Researcher: What is the starting design, and how does it sit on its target?

Modeller: It is an antibody Fv against a translation elongation factor EFTu-like domain-containing protein. All structures and binding effects here are computed, not measured, and may be mistaken.

Researcher: The target sequence is: MEEEIGVVMHYFTKIGVAVVKIERGSLKVGDKIHIRGHTTDFTQLVESMQVEHEPIQEATPGQSIGLKVVERVREGDKVYKIIE

The starting Fv is: VH: DVQLQESGPSLVKPSQTLSLTCSVTGDSINIEFLSWIRKFPGNRLEYMGYVGQNGSPYYNPSLKSRISITRDTSKNQYYLDLNSVTTEDTATYYCANLIGEYWGQGTLVTVSA VL: DIVLTQSPATLSVTPGNSVSLSCRASQSISTLLHWYQQKSHESPRLLIKYAKTLLSGIPSRFSGSGSGTDFTLSINSVETEDFGMYFCQQLFRKPYTFGGGTKLEIK

Predicted structure:
């Protein structure tokens, strides 16, 4: 079961970090996410998150976070939380 | 950079508690979850459980009443306790981060009368 | 528990040839599958994370593919240092189970 929780706003190619705006629900380190878009479809664990270069453990709606991603993502790609 | 090392007894008698320590040293790599995994004779790997930075554990249901995984943040140490062991608990025990990028060297624990 | 079935159990190969190792999950695990190598008397070494992402320092002759239930680890032009055990692990649903392993040995 998946819950859409956010959207990719930007991708820093050199460091492999997506800026993700959290729009609903919540996201925690250790959660499983599925990122999908036109050219994007992959799943990973949330290994770390940051806001303004500071590590955070949980992200809530309204926040834009830096998220390390294992594949290239594009603006507009949707981020889903996989619920066990 | 980050090094994990298991320590503890290599021989434990049946019905006793197996107690192991995982020591973490090196650069500040964020180990959000520390797992214990064991490898039985015959190359079967079993995921035993983990503990997170906030102290919350997860235990494999196959071990649930016998296992405890804890941490001491001031010592950068993690602990495995396995109660009421039998010869079937003879295995090499590893600690590793959840993602599996860092593993200790493993420690063989033999359960024998 | 999610069962991972690895095949073949043993794979004999002459150095220089290429091989593929299979891992099949009892239910969909999306791409949440890792591949490890374990040589005699060593700890497991993570080769591939999330089905296809090669870890830094792992030779490019290793690659991973698959999603859902069927996954493959490929080794192009096997070298003598590659012999040993190979395990898959799923991280989709706790407990994070391992496959039974494939032994890669010299022919």
């Amino acid at each position: 079961m998946e819950e859409e929780i956010g959207v990719v706003m930007h991708y820093f190619t050199k460091i492999g970090v997506a800026v993700v705006k959290i729009e609903r629900g919540s996201l925690k380190v250790g959660d499983k996410i599925h990122i999908r878009g036109h050219t994007t479809d992959f799943t990973q664990l949330v290994e770390s998150m940051q806001v303004e270069h500071e590590p955070i453990q949980e992200a809530t709606p309204g926040q834009s976070i830096g998220l390390k991603v294992v594949e290239r993502v594009r603006e507009g790609d949707k981020v889903y939380k996989i619920i066990e | 950079d980050v090094q994990l090392q298991e320590s503890g007894p290599s021989l434990v008698k049946p019905s006793q508690t197996l107690s192991l320590t995982c020591s973490v040293t090196g650069d500040s790599i964020n180990i959000e979850f520390l797992s214990w995994i064991r490898k039985f004779p015959g190359n079967r790997l079993e995921y035993m459980g983990y503990v997170g930075q906030n102290g919350s554990p997860y235990y494999n249901p196959s071990l649930k009443s016998r296992i405890s995984i804890t941490r001491d943040t001031s010592k950068n140490q993690y602990y495995l306790d396995l109660n009421s062991v039998t010869t079937e608990d003879t295995a090499t025990y590893y600690c590793a981060n959840l993602i599996g990028e860092y593993w200790g060297q493993g420690t063989l624990v033999t359960v024998s009368a | 528990d999610i069962v991972l079935t690895q095949s073949p159990a043993t794979l004999s190969v002459t150095p220089g040839n290429s091989v593929s190792l299979s891992c099949r999950a009892s239910q969909s695990i999306s791409t949440l599958l890792h591949w490890y190598q374990q040589k005699s008397h060593e700890s497991p070494r993570l080769l591939i994370k999330y089905a296809k992402t090669l870890l830094s320092g792992i030779p490019s002759r290793f690659s991973g593919s698959g999603s859902g239930t069927d996954f493959t680890l490929s080794i192009n032009s096997v070298e003598t240092e590659d012999f040993g055990m190979y395990f898959c692990q799923q991280l989709f649903r706790k407990p994070y189970t391992f496959g039974g392993g494939t032994k890669l040995e010299i022919k």

Numbering runs sequentially along each chain, with HC and LC marking the binder's heavy and light chains. What touches what?

Modeller: The light chain makes most of the contacts, largely with the target's strands. LC Y50 lies against target Q44, L45 and V70, and hydrogen bonds to E47 and the L45 backbone. LC S30, T31 and L32 gather around target T43, and LC Y96 hydrogen bonds to target K32. LC K49 and K52 form salt bridges with target E47 and E71 respectively. HC E32 and F33 cover target V29, while HC I99 meets target L45 and E47.

Researcher: If we swap in LC S30G/K52H, does the binder hold on any differently?

Modeller: Not really; predicted binding is about the same, so the starting design remains the parent, the design we mutate next. Glycine gives up the hydrogen bond to target T43, and histidine replaces the salt bridge to target E71 with a hydrogen bond. Neither original interaction appears essential.

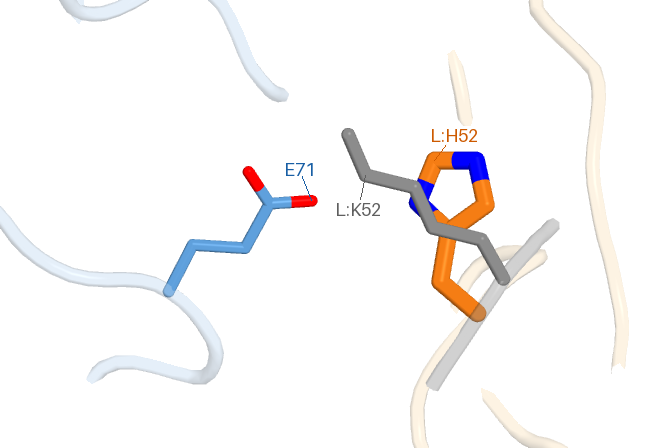
LC K52H beside target E71, with the old side chain gray, the new one orange and the target blue. The close-ups each come from a single predicted structure, whose polar contacts are dashed; only those that persist from model to model count as bonds in the text.

Researcher: Sort HC L98F/LC F92M into a bin: stronger binder, weaker binder, or no change.

Modeller: Much weaker, as predicted. In the parent, HC L98 has no stable target contact and LC F92 only grazes target K32, I82 and E84. The variant cannot be placed reliably, and those sparse contacts do not explain why.

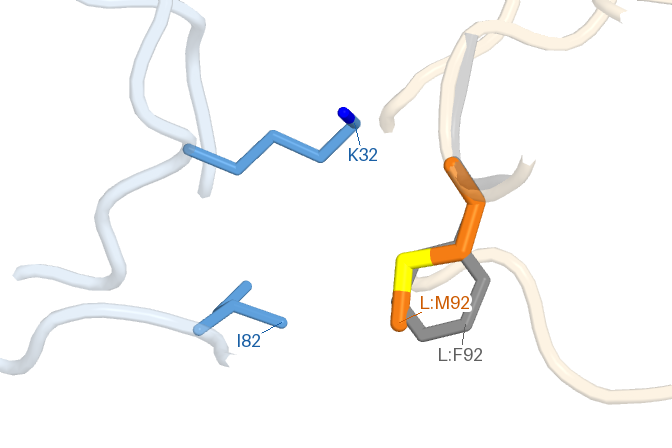
LC F92M overlaid on the parent's pose, near target K32 and I82.

Researcher: Rate LC T31Q/L32Y: helps, hurts, or neutral?

Modeller: It hurts predicted binding badly. LC T31 hydrogen bonds to the target's T43 backbone, and LC L32 fits against target K32, T43 and Q44. Larger side chains may crowd this patch, but the variant's placement is uncertain and neither mutation can be singled out.

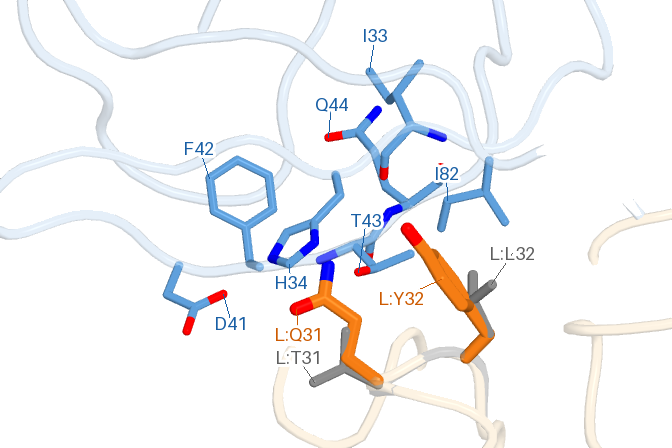
LC T31Q/L32Y overlaid on the parent's pose, with target residues including F42, T43 and Q44.

Researcher: Does LC T53D change the binder's hold?

Modeller: Yes, it is predicted to lose much of its hold. The threonine just brushes target V70, and with aspartate no dependable pose emerges. A negative charge plausibly sits poorly beside a hydrophobic valine, on a target surface that also carries E47 and E71.

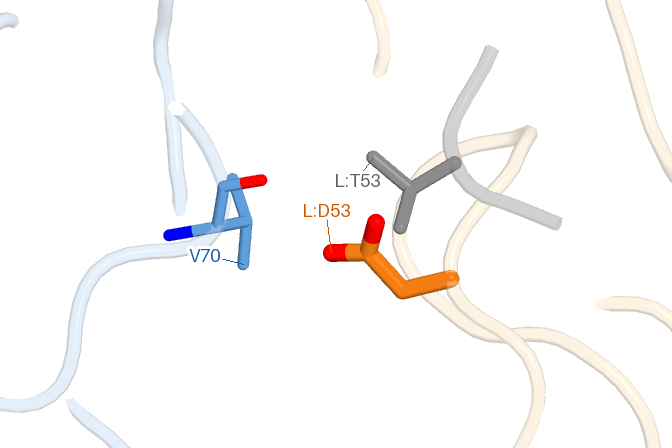
LC T53D beside target V70.

Researcher: Where does LC Y50W/Y96M belong: stronger, weaker, or unchanged?

Modeller: Far weaker in the prediction, with no clear binding position. Both tyrosines hydrogen bond to the target in the parent. Tryptophan is bulkier and lacks the hydroxyl, while methionine is a poor partner for target K32, so either mutation could be responsible.

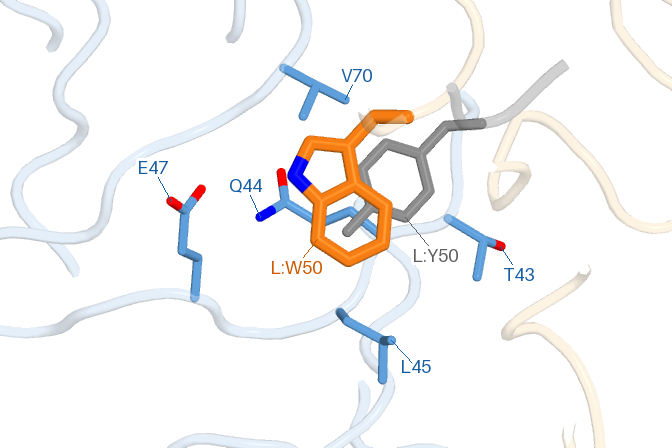
LC Y50W with target T43, Q44, L45, E47 and V70.

Researcher: Does LC L32E/Y96P help, hurt, or do neither?

Modeller: It hurts modelled binding severely. Glutamate puts a charge where leucine rests against target K32, T43 and Q44. Proline cannot supply tyrosine's hydrogen bond to target K32 and may reshape the loop. Without a trustworthy pose, both explanations remain guesses.

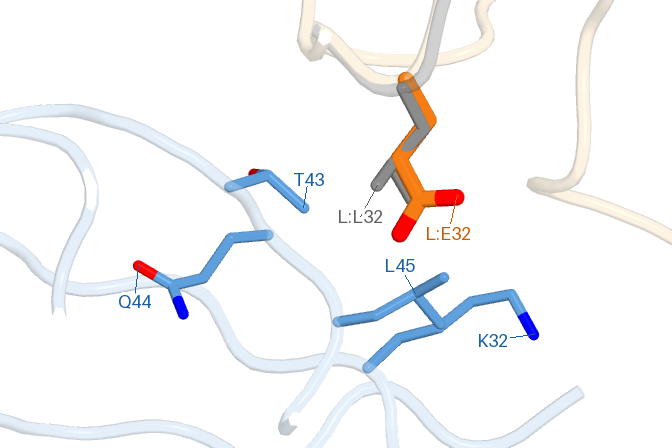
LC L32E overlaid on the parent's pose, near target K32, T43, Q44 and L45.

Researcher: With HC G100R/LC S30L swapped in, is the hold any different?

Modeller: Yes, it is predicted to hold far better, and this variant becomes the parent. Leucine trades serine's hydrogen bond to target T43 for light contact with target T43 and I82. HC position 100 makes no lasting target contact as either glycine or arginine.

Elsewhere, HC Q53 gains contact with target Q57, HC L98 with target G30, and LC Y50 packs against target E47. HC I99 leaves target L45, and HC E101 is no longer close to the like-charged target E47. The interface may have resettled, but neither mutation alone can take the credit.

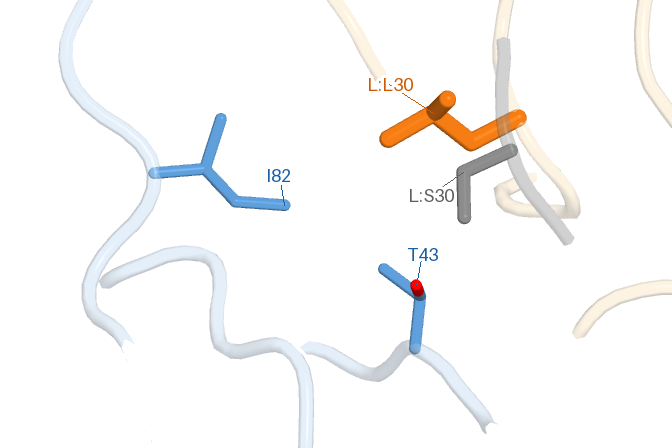
LC S30L near target T43 and I82.

Researcher: Which bin for HC I31N: stronger, weaker, or no change?

Modeller: A stronger predicted binder, so the mutation is carried forward. Neither side chain steadily touches the target. However, HC E32 now reaches target Q57, and LC Y96 regains the hydrogen bond to target K32 seen at the start. The effect looks indirect, perhaps through the shape of the heavy-chain loop.

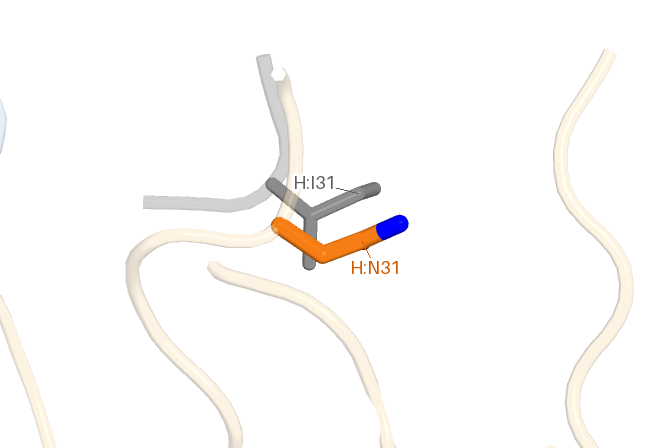
HC I31N, with no target residue close enough to draw.

Researcher: How does LC L91F rate: helpful, harmful, or neutral?

Modeller: Harmful to predicted binding, so leucine stays. In the parent it only skims target K32 and L45. Phenylalanine presses more fully on target L45, but HC E32 loses target Q57 and LC Y96 loses its bond to target K32. The ring may gain local contact by displacing other parts of the interface.

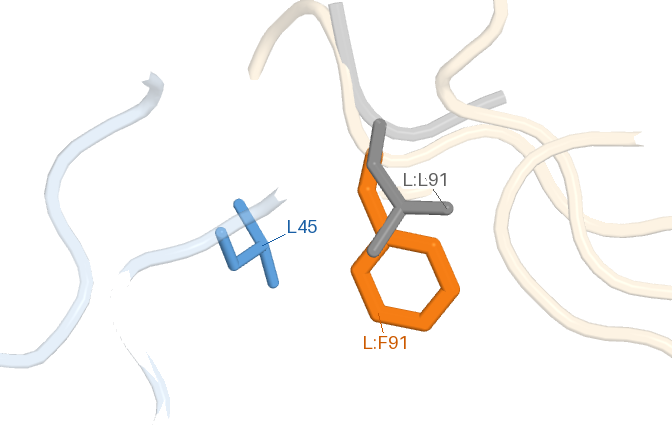
LC L91F beside target L45.

Researcher: If we put in LC F92L, does the grip change?

Modeller: Yes, the computed grip improves, making this the new parent. Phenylalanine only grazes target K32, I82 and E84, whereas leucine settles against I82. A smaller, branched hydrophobic side chain seems to fit that isoleucine better.

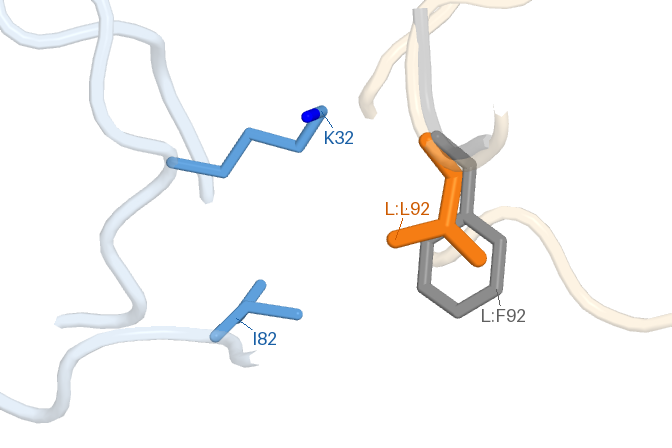
LC F92L near target K32 and I82.

Researcher: Sort LC T53V/K94R: stronger, weaker, or no change?

Modeller: No real change in predicted binding, and the parent stays. Valine rests on target V70, as threonine does in this parent. Arginine keeps lysine's packing and backbone hydrogen bond with target E84 and adds a salt bridge, while HC I99 picks up target V29. The added contacts bring no evident net benefit, perhaps partly because water competes for the charged groups.

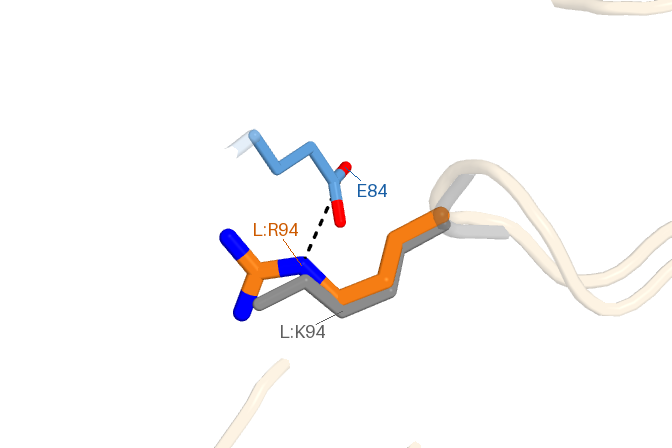
LC K94R beside target E84.

Researcher: Rate LC Y96N: helps, hurts, or neutral?

Modeller: It hurts greatly in the prediction. Tyrosine both lies against target K32 and hydrogen bonds to it, whereas asparagine makes no stable contact. LC L92 also loses target I82, and HC I99 loses target G30. Asparagine can form hydrogen bonds, but probably lacks the reach here.

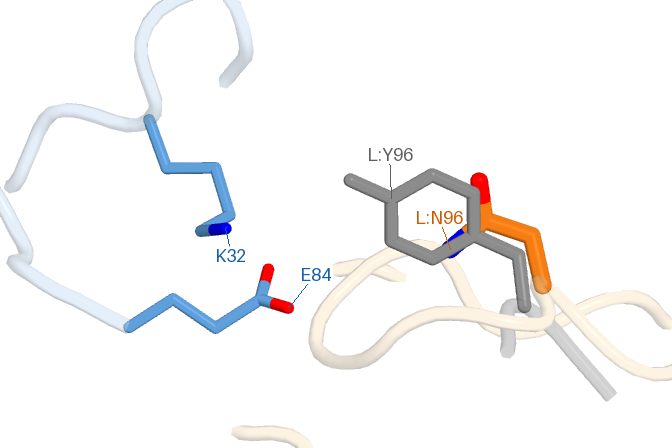
LC Y96N with target K32 and E84.

Researcher: Would LC Y50I hold the target any differently?

Modeller: Yes, its predicted hold is far weaker. Tyrosine spans target Q44, L45, E47 and V70, with hydrogen bonds to E47 and the L45 backbone. Isoleucine keeps only the contact with target Q44, and LC L92 comes away from target I82. Hydrophobicity alone apparently cannot replace the ring and its hydroxyl.

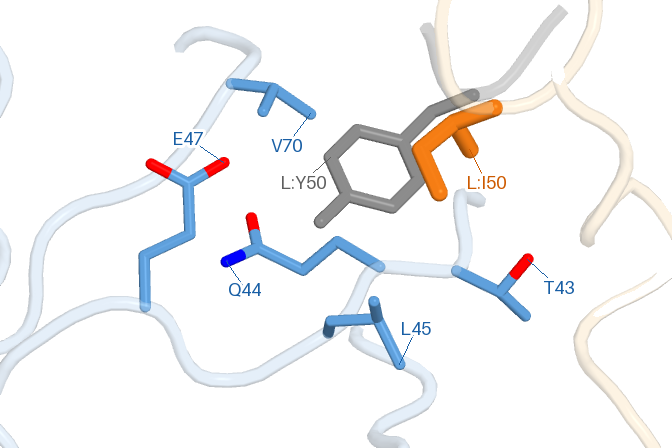
LC Y50I with target T43, Q44, L45, E47 and V70.

Researcher: Is LC L92H a stronger binder, a weaker one, or the same?

Modeller: A much weaker one, as modelled. Packing against target I82 gives way to a backbone hydrogen bond with target K32, and HC I99 loses target G30. LC T31 gains hydrogen bonding to target T43, yet the new polar contacts seem a poor exchange for the hydrophobic fit.

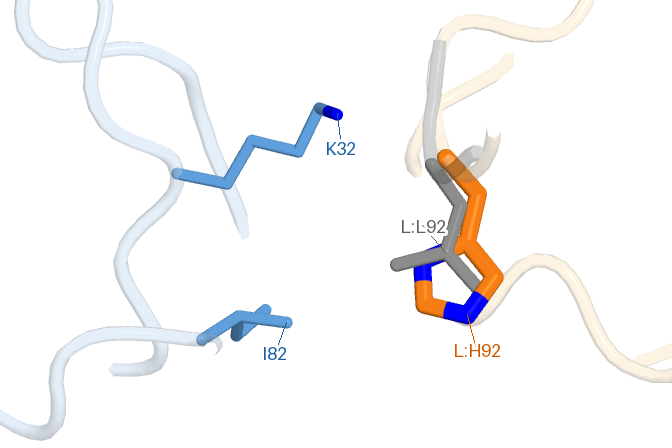
LC L92H near target K32 and I82.

Researcher: Is LC Y50R helpful, harmful, or neutral?

Modeller: Very harmful to predicted binding. Arginine could in principle pair with target E47, but no reliable pose appears. A complementary charge probably cannot stand in for tyrosine's broad fit across target Q44, L45 and V70.

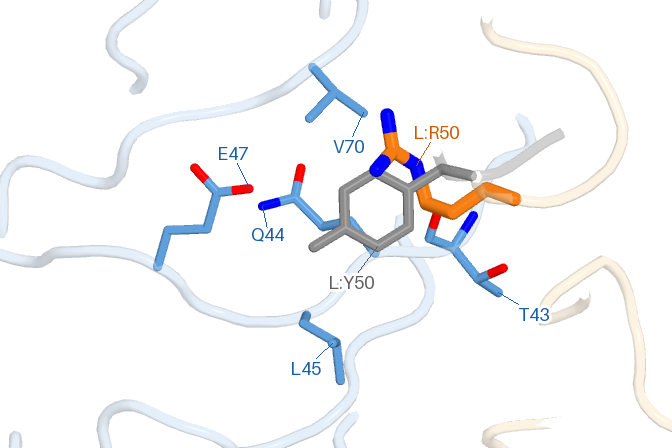
LC Y50R with target T43, Q44, L45, E47 and V70.

Researcher: If we swap in HC I99H/LC Y50T, does the hold change?

Modeller: Yes, the expected hold drops sharply, and the variant's position is unresolved. In the parent, HC I99 rests on target G30, and threonine is probably too short to cover LC Y50's patch. That fits the other tyrosine replacements, though the histidine may contribute too.

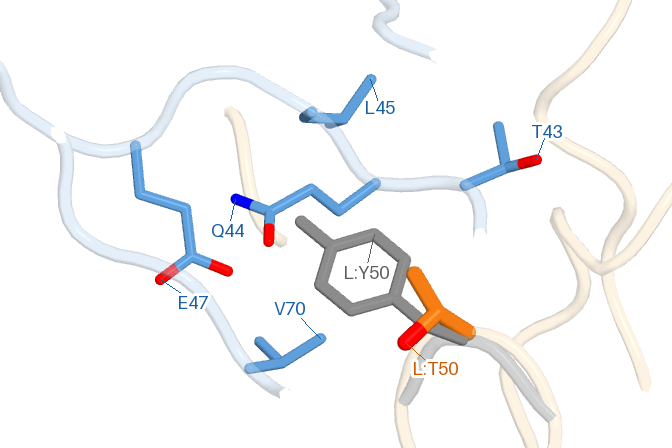
LC Y50T overlaid on the parent's pose, near target T43, Q44, L45, E47 and V70.

Researcher: Which bin takes HC N30T: stronger, weaker, or no change?

Modeller: No appreciable change is predicted, so the parent is kept. Asparagine only brushes target Q57 and threonine has no persistent contact, so there seems little to lose.

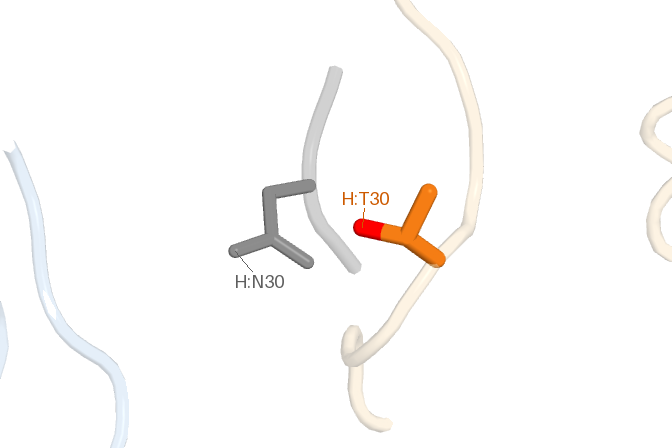
HC N30T, with the parent overlaid on the variant's pose and no target residue close enough to draw.

Researcher: Which design comes out best overall?

Modeller: The one carrying HC I31N/G100R and LC S30L/F92L. It is predicted to bind far better than the start, with a confidently modelled interface. Its sequence is: VH: DVQLQESGPSLVKPSQTLSLTCSVTGDSINNEFLSWIRKFPGNRLEYMGYVGQNGSPYYNPSLKSRISITRDTSKNQYYLDLNSVTTEDTATYYCANLIREYWGQGTLVTVSA VL: DIVLTQSPATLSVTPGNSVSLSCRASQSILTLLHWYQQKSHESPRLLIKYAKTLLSGIPSRFSGSGSGTDFTLSINSVETEDFGMYFCQQLLRKPYTFGGGTKLEIK

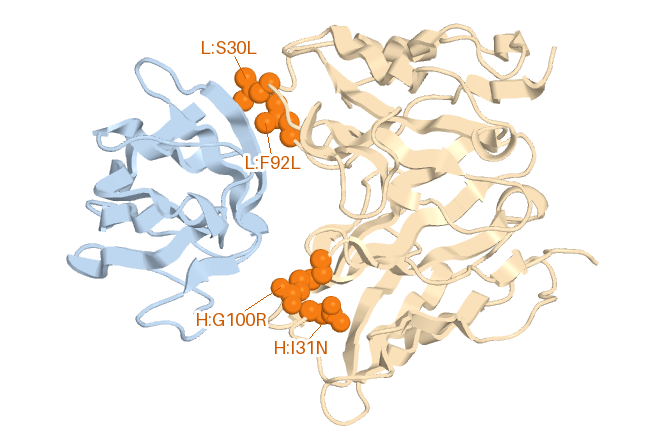
The whole final complex, with the target pale blue, the binder pale orange and side chains that differ from the start as orange spheres.

Researcher: What does this target want from a binder?

Modeller: The predictions favor tyrosines that pack and hydrogen bond at once: LC Y50 across target Q44, L45, E47 and V70, and LC Y96 at target K32. They also favor a compact hydrophobic side chain at LC 92, where leucine against target I82 outperforms phenylalanine and histidine.

Around these, the best design keeps LC T31 and L32 at target T43, an uncharged LC T53 on target V70, and positive LC K49 and K52 opposite target E47 and E71. HC N31 is favored without direct contact, while HC R100 and LC L30 are supported only as a pair. HC E101 again lies near target E47 in the final model, so that like-charge pairing appears tolerable.

The predictions argue against replacing either tyrosine, putting aspartate at LC 53, or enlarging LC L91 to phenylalanine. They favor preserving the fit of the whole interface over adding a local contact at its expense.